# Side-chain preferences of a nanobody against a nucleotidyltransferase domain

The starting design is a nanobody modelled against a helical face and neighbouring strands of the polymerase beta nucleotidyltransferase domain-containing protein from Thermodesulforhabdus norvegica. All structures and binding effects described here are computed and await experimental testing.

Target sequence: MDKERGLQAAIDILKERGAKRIVLFGSTAKGTHGRHSDIDLACEGIPPAQFFKVLGELLFTTGESIDLVDMREVKGTLRRRIEREGVLLYETK

Starting nanobody sequence: QVQLVESGGGLVQPGRSLRLSCAASGYTLSDYIVAWYRQAPGKQRELVASILIDGETNYADSVKGRFTISRDNGKNTVYLQMNSLKPEDTAVYYCNVILEDYWGQGTQVTVSS

In silico complex, binder last:
């Protein structure tokens, strides 16, 4: 699966699993990726108990290298970078 | 080489509308997540709107209800319809394919009485 279709599939899964907001960040958001580059996603709304199961589903379904962070756990410089530079991919009404 | 070309900017009075276009060669835009950004003088580039491969759209809070992103697959073009323009919308507007870094010259939008 190419990265664009993999990213779309990841968005669809996160929405199904209760994500209320999904943001792309990191080097992939800036177009500086190689074949081993991660897709870096930040999300809100996934119950903490479900987090690793959801990440496993993303990795298995898409075949892409995905890092998923929970915005409730992100602090400091990384949080400010995501808020400033991240690309909003989904937000509930 | 793939090129993204923005057009449709101009000088308009507050309350008026403009439609920006993002045309591509070498890509089929319906296969990509496409976004519009803007950058005002002295400010950081900010996301304005995005359209996903499935056609779902997202907007910055500052433009919700006034701007609409859309895609015409027959023309391989993504649009930004900007209604009820305000002076604070003045910026250079850019389109980009999210996972690849393609930045054009942008198109200037100036909202001034």
């Amino acid at each position: 699966m190419d990265k664009e279709r993999g990213l779309q599939a990841a968005i669809d899964i996160l929405k199904e699993r209760g994500a209320k907001r999904i943001v792309l960040f990191g080097s992939t958001a800036k177009g500086t990726h190689g074949r081993h580059s991660d897709i870096d996603l930040a999300c809100e709304g996934i119950p903490p108990a479900q987090f690793f199961k959801v990440l496993g589903e993303l990795l298995f379904t898409t075949g892409e290298s995905i890092d998923l962070v929970d915005m409730r756990e992100v602090k400091g410089t990384l949080r400010r970078r995501i808020e400033r530079e991240g690309v909003l991919l989904y937000e509930t009404k | 080489q793939v090129q993204l070309v923005e057009s449709g900017g101009g000088l308009v009075q507050p309350g008026r509308s403009l439609r920006l276009s993002c045309a591509a060669s070498g890509y089929t835009l319906s296969d990509y997540i496409v976004a519009w950004y803007r950058q005002a003088p002295g400010k950081q580039r900010e996301l304005v709107a995005s359209i996903l491969i499935d056609g779902e759209t997202n907007y910055a809070d500052s433009v919700k209800g006034r701007f609409t992103i859309s895609r015409d697959n027959g023309k391989n073009t993504v649009y930004l319809q900007m209604n009820s323009l305000k002076p604070e919308d003045t910026a250079v507007y850019y389109c980009n394919v999210i996972l690849e870094d393609y930045w054009g010259q942008g198109t200037q939008v100036t909202v001034s009485s």

Residues are numbered sequentially along each chain, without an antibody numbering scheme. CDR1 lies against the target's N-terminal helix, near Glu4, Arg5 and Leu7. CDR2 spans from Gln8, Ile11 and Lys15 of that helix to the target strand bearing Leu88 to Tyr90, which the framework also contacts. CDR3 meets the start of the helix and reaches the target's Leu24, Thr28, Gly31, His33 and Val87.

Every mutation is in the nanobody. Each mutant is compared with its parent, the best design up to that point.

## The strand contact and the interface rim

The first mutation is Asn58Ala in CDR2. Asn58 rests against the target's Leu88 and Leu89 and hydrogen bonds to the Leu89 backbone. Incorporating Asn58Ala is predicted to boost affinity, and this mutant becomes the parent. Alanine gives up the hydrogen bond but still touches both leucines, suggesting that a small nonpolar group suits this surface better than an amide, which is costly to strip of water.

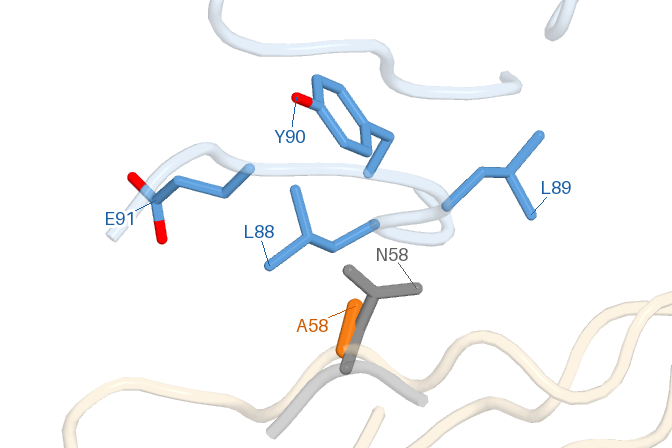
Asn58Ala beside target Leu88 to Glu91, with the old side chain gray, the new one orange and target residues blue. Here and below, any dashes link polar atoms that lie close in one sampled model; the text goes by what most predictions agree on, which may be fewer bonds.

Asp31Thr in CDR1 is paired with Leu99Ile in CDR3. Asp31 forms a salt bridge with the target's Arg5, while Leu99 lies against its Lys3, Glu4, Leu7 and Thr28. In the presence of these mutations, predicted binding appears diminished. Thr31 only grazes target Glu4, Ile99 no longer reaches Thr28, and the nanobody's Ile98 loses target Leu24 and Val87. Either the lost charge pair or disturbed CDR3 packing could be responsible.

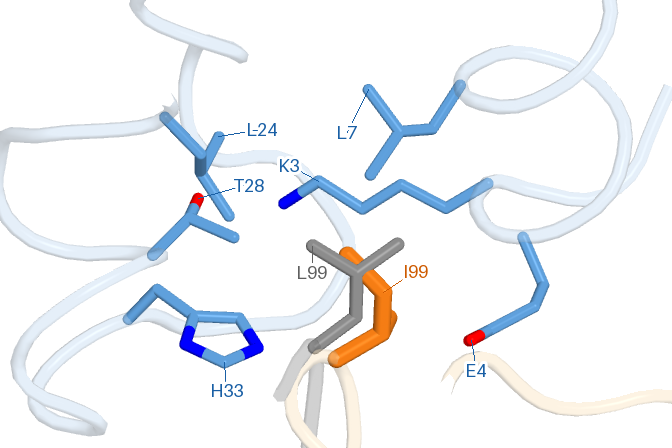
Leu99Ile among target Lys3, Glu4, Leu7 and Thr28.

Asp31Val with Glu56Trp replaces the same aspartate and a CDR2 glutamate that pairs with the target's Lys15 and touches its Tyr90. These mutations, when placed in the parent, shift modelled binding unfavorably. Trp56 keeps the Tyr90 contact, but Val31 merely brushes target Glu4. The nanobody's Asp54 takes over the pairing with Lys15, which apparently does not make up for the original salt bridges.

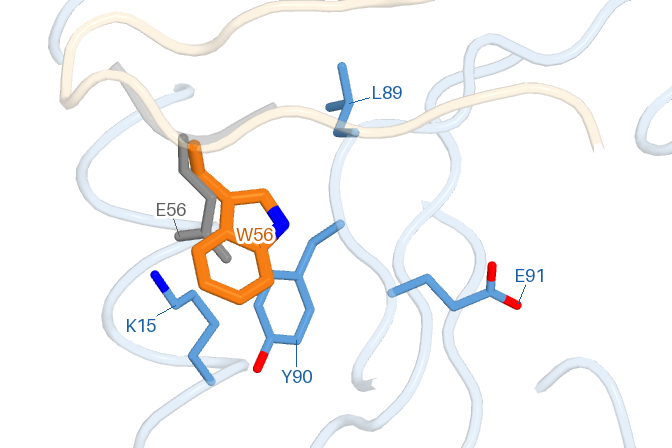
Glu56Trp near target Lys15 and Tyr90.

## CDR3 and CDR2 along the helix

Leu99Arg changes only the leucine that sits against the target's Lys3, Glu4, Leu7 and Thr28. Here predicted binding suffers severely. No reliable bound arrangement emerges, so new contacts cannot be assigned. The site probably needs a compact nonpolar group, and a long cation beside target Lys3 would be a poor substitute.

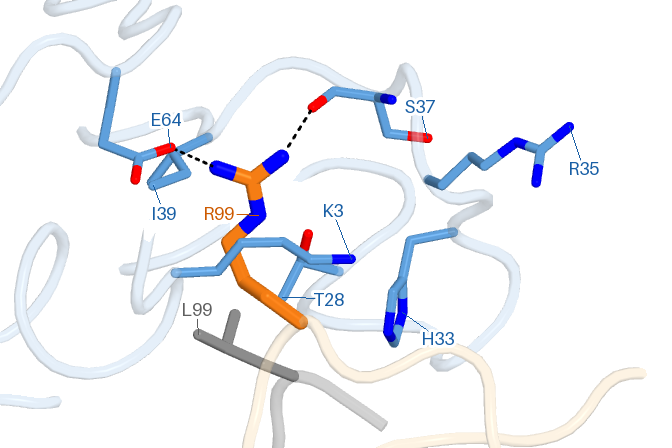
Leu99Arg with target Lys3, Thr28, His33 and Arg35.

Asp31Phe and Leu52Lys replace the partner of target Arg5 and a CDR2 leucine that touches target Ile11 and Leu89. Taken together, they appear to strongly disfavor binding in the model. The nanobody finds no dependable placement. Burying a charge between aliphatic residues is a plausible cause, although Phe31 may contribute.

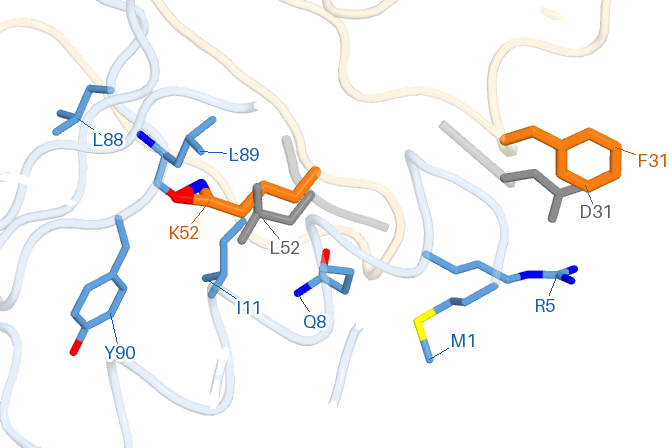
Leu52Lys and Asp31Phe with target Arg5, Ile11 and Leu89.

Ile98Leu rearranges a CDR3 side chain that contacts the target's Leu24 and Val87. Incorporating it is expected to reduce affinity. Leu98 keeps Leu24 but loses Val87, and the nanobody's Asp101 comes away from target Gly31. Because the two isomers are similar in size and hydrophobicity, the position of the branch probably matters.

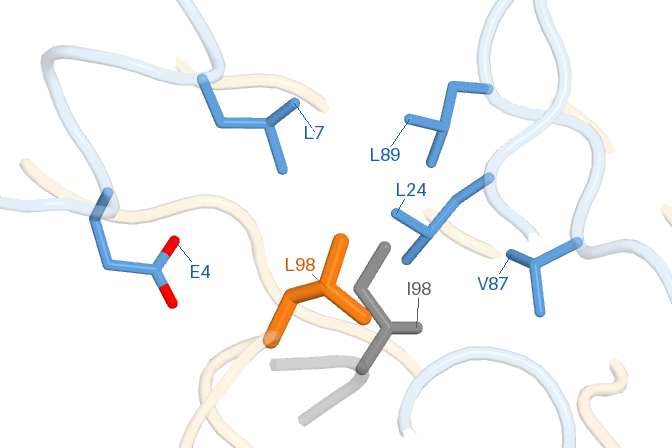
Ile98Leu near target Leu24 and Val87.

Asp54Asn neutralizes a CDR2 residue that touches and hydrogen bonds to the target's Gln8 but lies close to its acidic Asp12. With asparagine present, predicted binding appears essentially unaffected, and the parent is kept. Asn54 remains against Gln8, with a backbone hydrogen bond, and escapes the repulsion. However, the nanobody's Glu56 now approaches Asp12 and leaves target Tyr90, which may cancel the benefit.

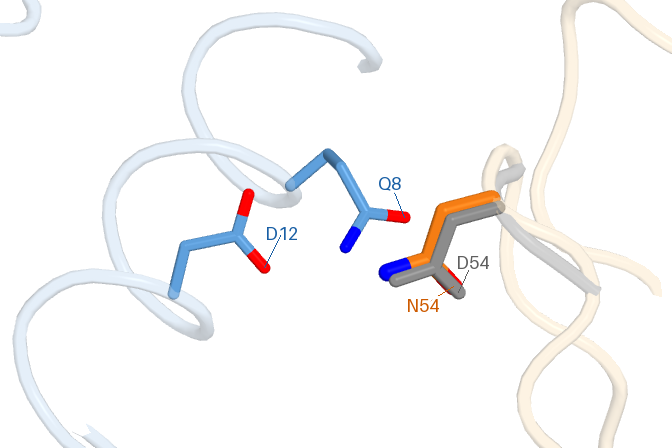
Asp54Asn beside target Gln8 and Asp12.

## CDR1 and the neighbouring loops

Tyr32Lys and Ile33Phe alter adjacent CDR1 residues. Tyr32 leans on the target's Glu4, while Ile33 makes a backbone hydrogen bond to Glu4 and touches target Leu7. Placed in the parent, the pair shifts predicted binding favorably, and both mutations are carried forward. Phe33 extends along the helix over Glu4, Leu7, Gln8 and Ile11, and Lys32 brings a positive charge against Glu4. Broader coverage and charge complementarity could both help, apparently outweighing the loss of that hydrogen bond and of Ile98's contact with target Leu24.

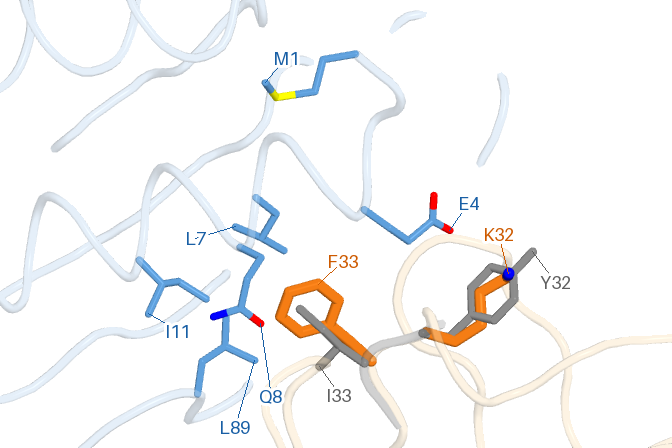
Ile33Phe and Tyr32Lys against target Glu4, Leu7, Gln8 and Ile11.

Asp31Asn and Asp101Asn turn two acids into amides. In this parent Asp31 only skims the target's Glu4 and Arg5, and Asp101 of CDR3 rests on its Gly31. Computed binding is about the same, and neither mutation is kept from this mutant. Asn31 stays marginal, while Asn101 adds a hydrogen bond to the Gly31 backbone. Neither charge seems essential here, though opposing effects could be hidden.

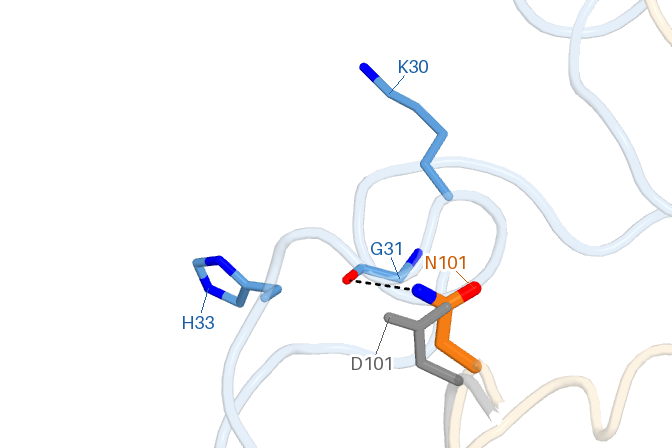
Asp101Asn near target Lys30, Gly31 and His33.

Phe33Tyr adds a hydroxyl to the ring covering the helix. It comes with Ile53Gln, at a CDR2 residue that touches the target's Glu4 and Gln8 and makes a backbone hydrogen bond to Gln8. Together they appear to disfavor predicted binding heavily. The model cannot settle on a complex. Both put polar groups into nonpolar side chains at the interface, and either might be poorly accommodated.

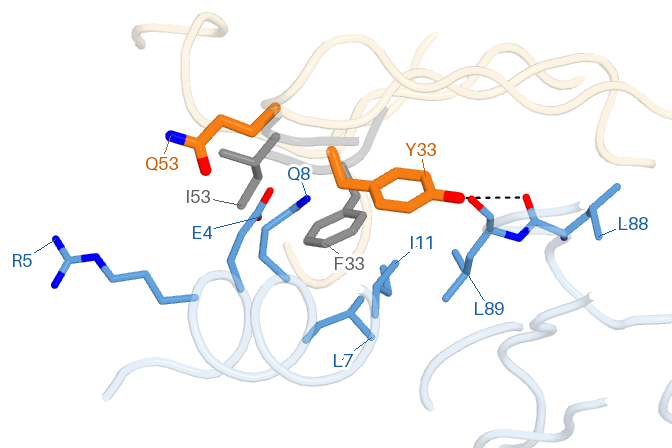
Phe33Tyr and Ile53Gln with target Glu4, Leu7, Gln8 and Ile11.

Lys32Tyr restores the original residue against target Glu4, and Asp101Leu replaces the one against target Gly31. Incorporating both is predicted to lower affinity. Each new side chain keeps its predecessor's partner, so the contacts do not explain the decline. Losing the cation near Glu4, or putting leucine beside a polar loop backbone, could account for it.

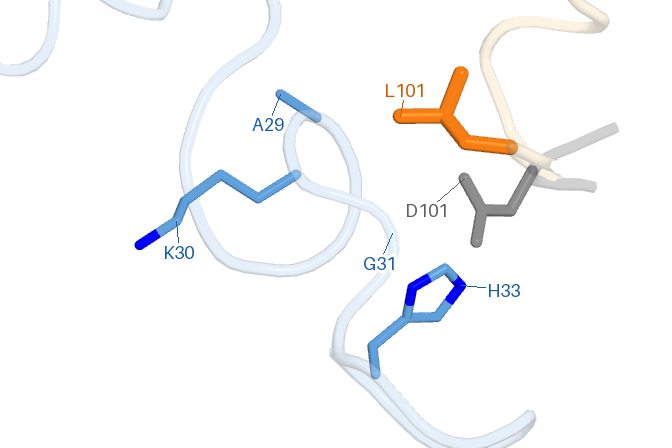
Asp101Leu beside target Ala29, Lys30, Gly31 and His33.

## Packing between the helix and the strands

Ala58Met and Ile98Phe both add bulk. Ala58 now touches target Leu88, while Ile98 lies only lightly against target Leu24, Thr28, Val87 and Leu89. In their presence, modelled binding appears greatly diminished. No credible docking is obtained, perhaps because one or both side chains are too large. Light contact need not mean spare room.

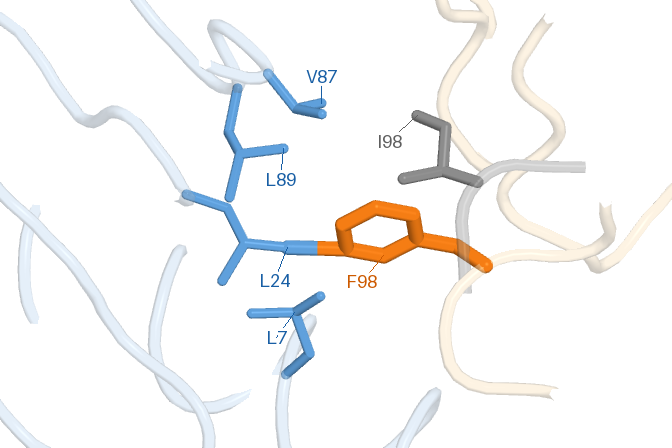
Ile98Phe with target Leu7, Leu24, Val87 and Leu89.

Asp54Gln and Leu99Glu replace a hydrogen-bonding partner of target Gln8 and the leucine against target Lys3, Glu4 and Leu7. Placed in the parent, they shift predicted binding sharply for the worse. The bound geometry becomes uncertain. Since an amide was tolerated at position 54, suspicion falls on Glu99, which would bring a charge against Leu7 and near Glu4, though the longer glutamine is untested alone.

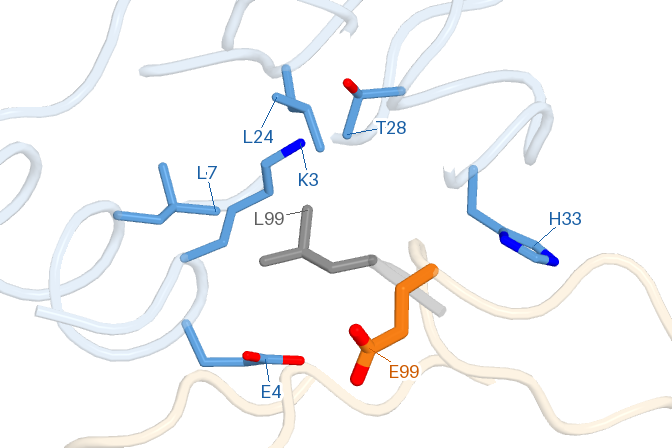
Leu99Glu laid onto the parent's pose, near target Lys3, Glu4 and Leu7.

Leu99Glu is also combined with Leu52Glu, which replaces the contact with target Ile11 and Leu89. Computed binding suffers badly, and no trustworthy complex results. Both sites would have to trade nonpolar packing for a carboxylate that is expensive to bury.

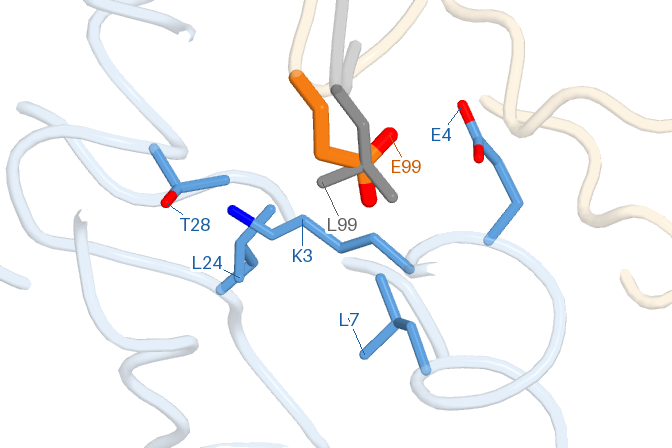
Leu99Glu overlaid on the parent's pose, with target Lys3, Glu4, Leu7 and Thr28.

Another mutant joins Leu99Glu to Ile53Glu, at the residue resting on target Glu4 and Gln8. Taken together, these appear highly unfavorable to predicted binding. Again the placement is unresolved. Both acids could repel Glu4, but because these mutants all share Glu99, they say little about its companions individually.

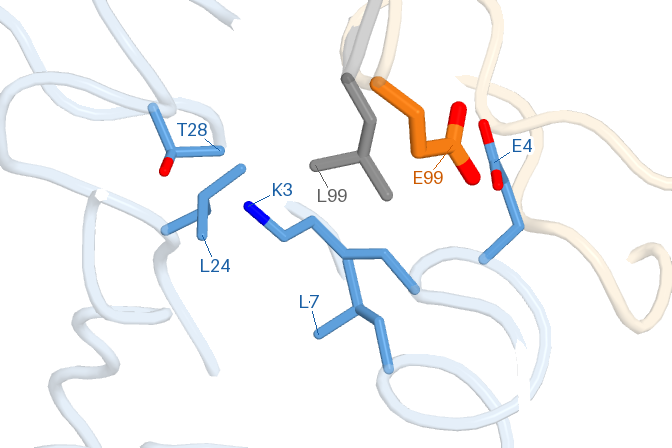
Leu99Glu superimposed on the parent's pose, among target Glu4, Leu7 and Leu24.

Leu52Tyr and Ile53Lys change the CDR2 pair that covers target Glu4, Gln8, Ile11 and Leu89, leaving Leu99 intact. Incorporating them is expected to reduce affinity drastically. No well-defined interface forms. Tyrosine may crowd the leucine's site, or lysine may fail to replace the isoleucine's packing despite the acidic residues nearby.

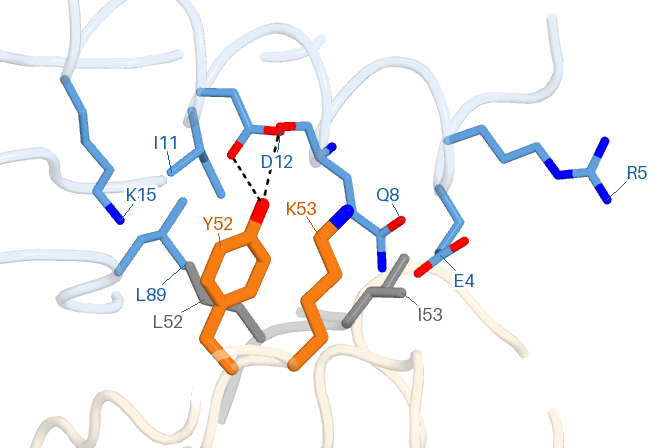
Leu52Tyr and Ile53Lys with target Glu4, Gln8, Ile11 and Leu89.

## The periphery and the strand face

Asp31Asn returns, this time with Thr57Ala in CDR2. Asp31 only brushes the target's Glu4 and Arg5, and Thr57 has no persistent target contact. In the presence of this pair, predicted binding appears enhanced, and the mutant becomes the parent. Asn31 remains peripheral and Ala57 makes no steady contact, but the nanobody's Lys32 gains a salt bridge to target Glu4 while its Asp54 lets go of target Gln8. The effect seems indirect. Removing an adjacent acid may free Lys32, yet Asp31Asn gave no gain alongside Asp101Asn, so it cannot be credited alone.

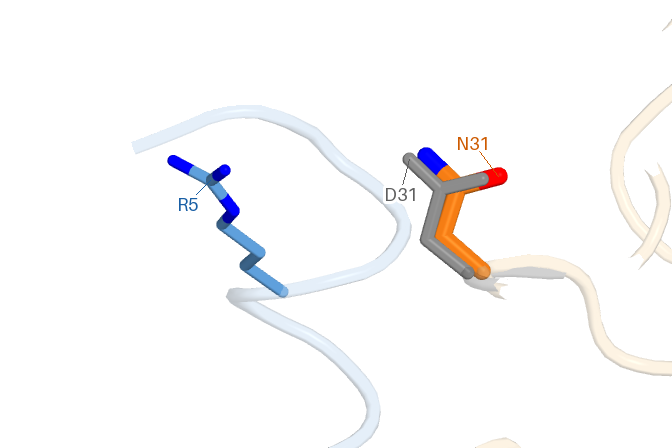
Asp31Asn near target Arg5.

Ser50Leu and Ala58Tyr enlarge two CDR2 residues facing the strand. Ser50 hydrogen bonds to the backbone of target Leu88, and Ala58 touches target Leu88 and Tyr90. Placed in the parent, they shift modelled binding very unfavorably. The complex cannot be predicted with confidence. Leucine cannot supply the serine's hydroxyl, and either larger side chain could push the strand away.

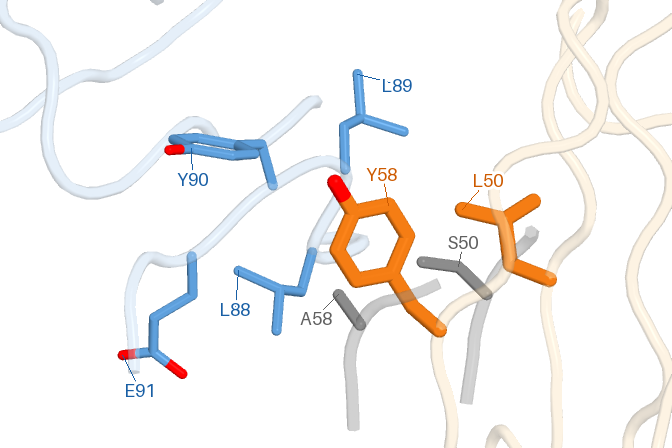
Ala58Tyr and Ser50Leu beside target Leu88 to Glu91.

Ile98Trp replaces the isoleucine now resting on target Val87. Taken on its own, it appears to strongly disfavor predicted binding. No convincing bound state remains. Together with the leucine and phenylalanine mutants, this suggests a site selective for both size and shape.

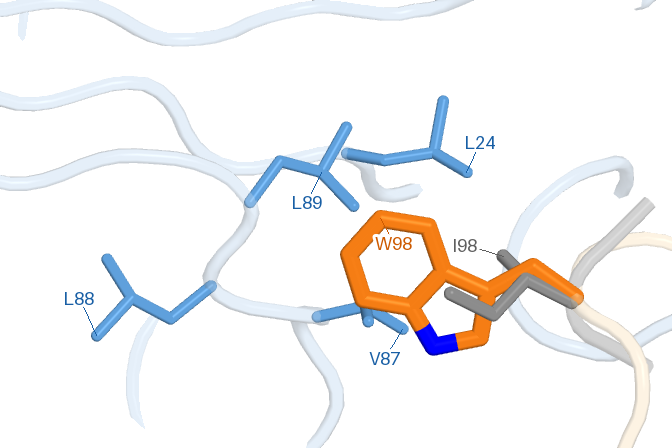
Ile98Trp laid onto the parent's pose, near target Leu24, Val87, Leu88 and Leu89.

## What the target favors

The best design carries Asp31Asn, Tyr32Lys, Ile33Phe, Thr57Ala and Asn58Ala. Its interface is modelled with confidence, and it is predicted to bind far better than the starting nanobody.

Best design sequence: QVQLVESGGGLVQPGRSLRLSCAASGYTLSNKFVAWYRQAPGKQRELVASILIDGEAAYADSVKGRFTISRDNGKNTVYLQMNSLKPEDTAVYYCNVILEDYWGQGTQVTVSS

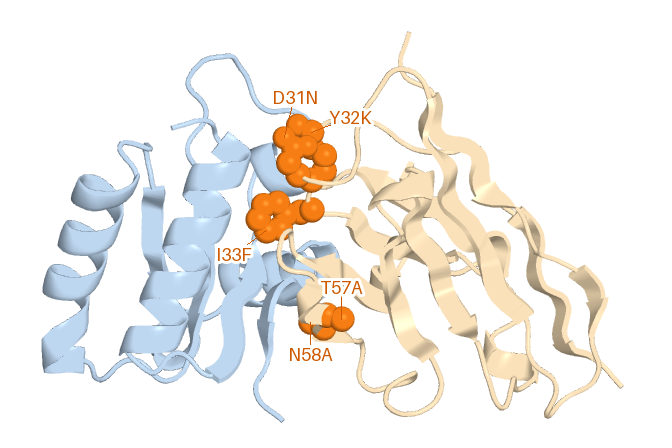
The whole final complex, with the target pale blue, the nanobody pale orange and side chains that differ from the start as orange spheres.

The predictions favor a closely fitted nonpolar centre. In the nanobody, Phe33, Leu52, Ile53 and Leu99 cover the target helix around Glu4, Leu7, Gln8 and Ile11, while Ile98 and the framework's Leu47 meet target Val87. The strand appears to prefer small partners: alanine at nanobody position 58, and Ser50 with its hydrogen bond to the Leu88 backbone. The clearest evidence concerns positions 58, 98 and 99, which were each mutated alone.

Around this centre, the models favor complementary charges, with the nanobody's Lys32, Glu56 and Lys64 facing the target's Glu4, Lys15 and Glu91, respectively. Positions 31, 54 and 101 tolerate asparagine. Like charges persist between the nanobody's Asp54, Asp61 and Glu100 and the target's Asp12, Glu91 and Glu4, but neutralizing Asp54 brings no predicted gain and the others are untested.

The predictions argue against charge at position 99 and against reshaping or enlarging Ile98. On the weaker evidence of paired mutations, they also discourage polar or charged replacements at 33, 52 and 53, and bulky side chains at 50 and 58.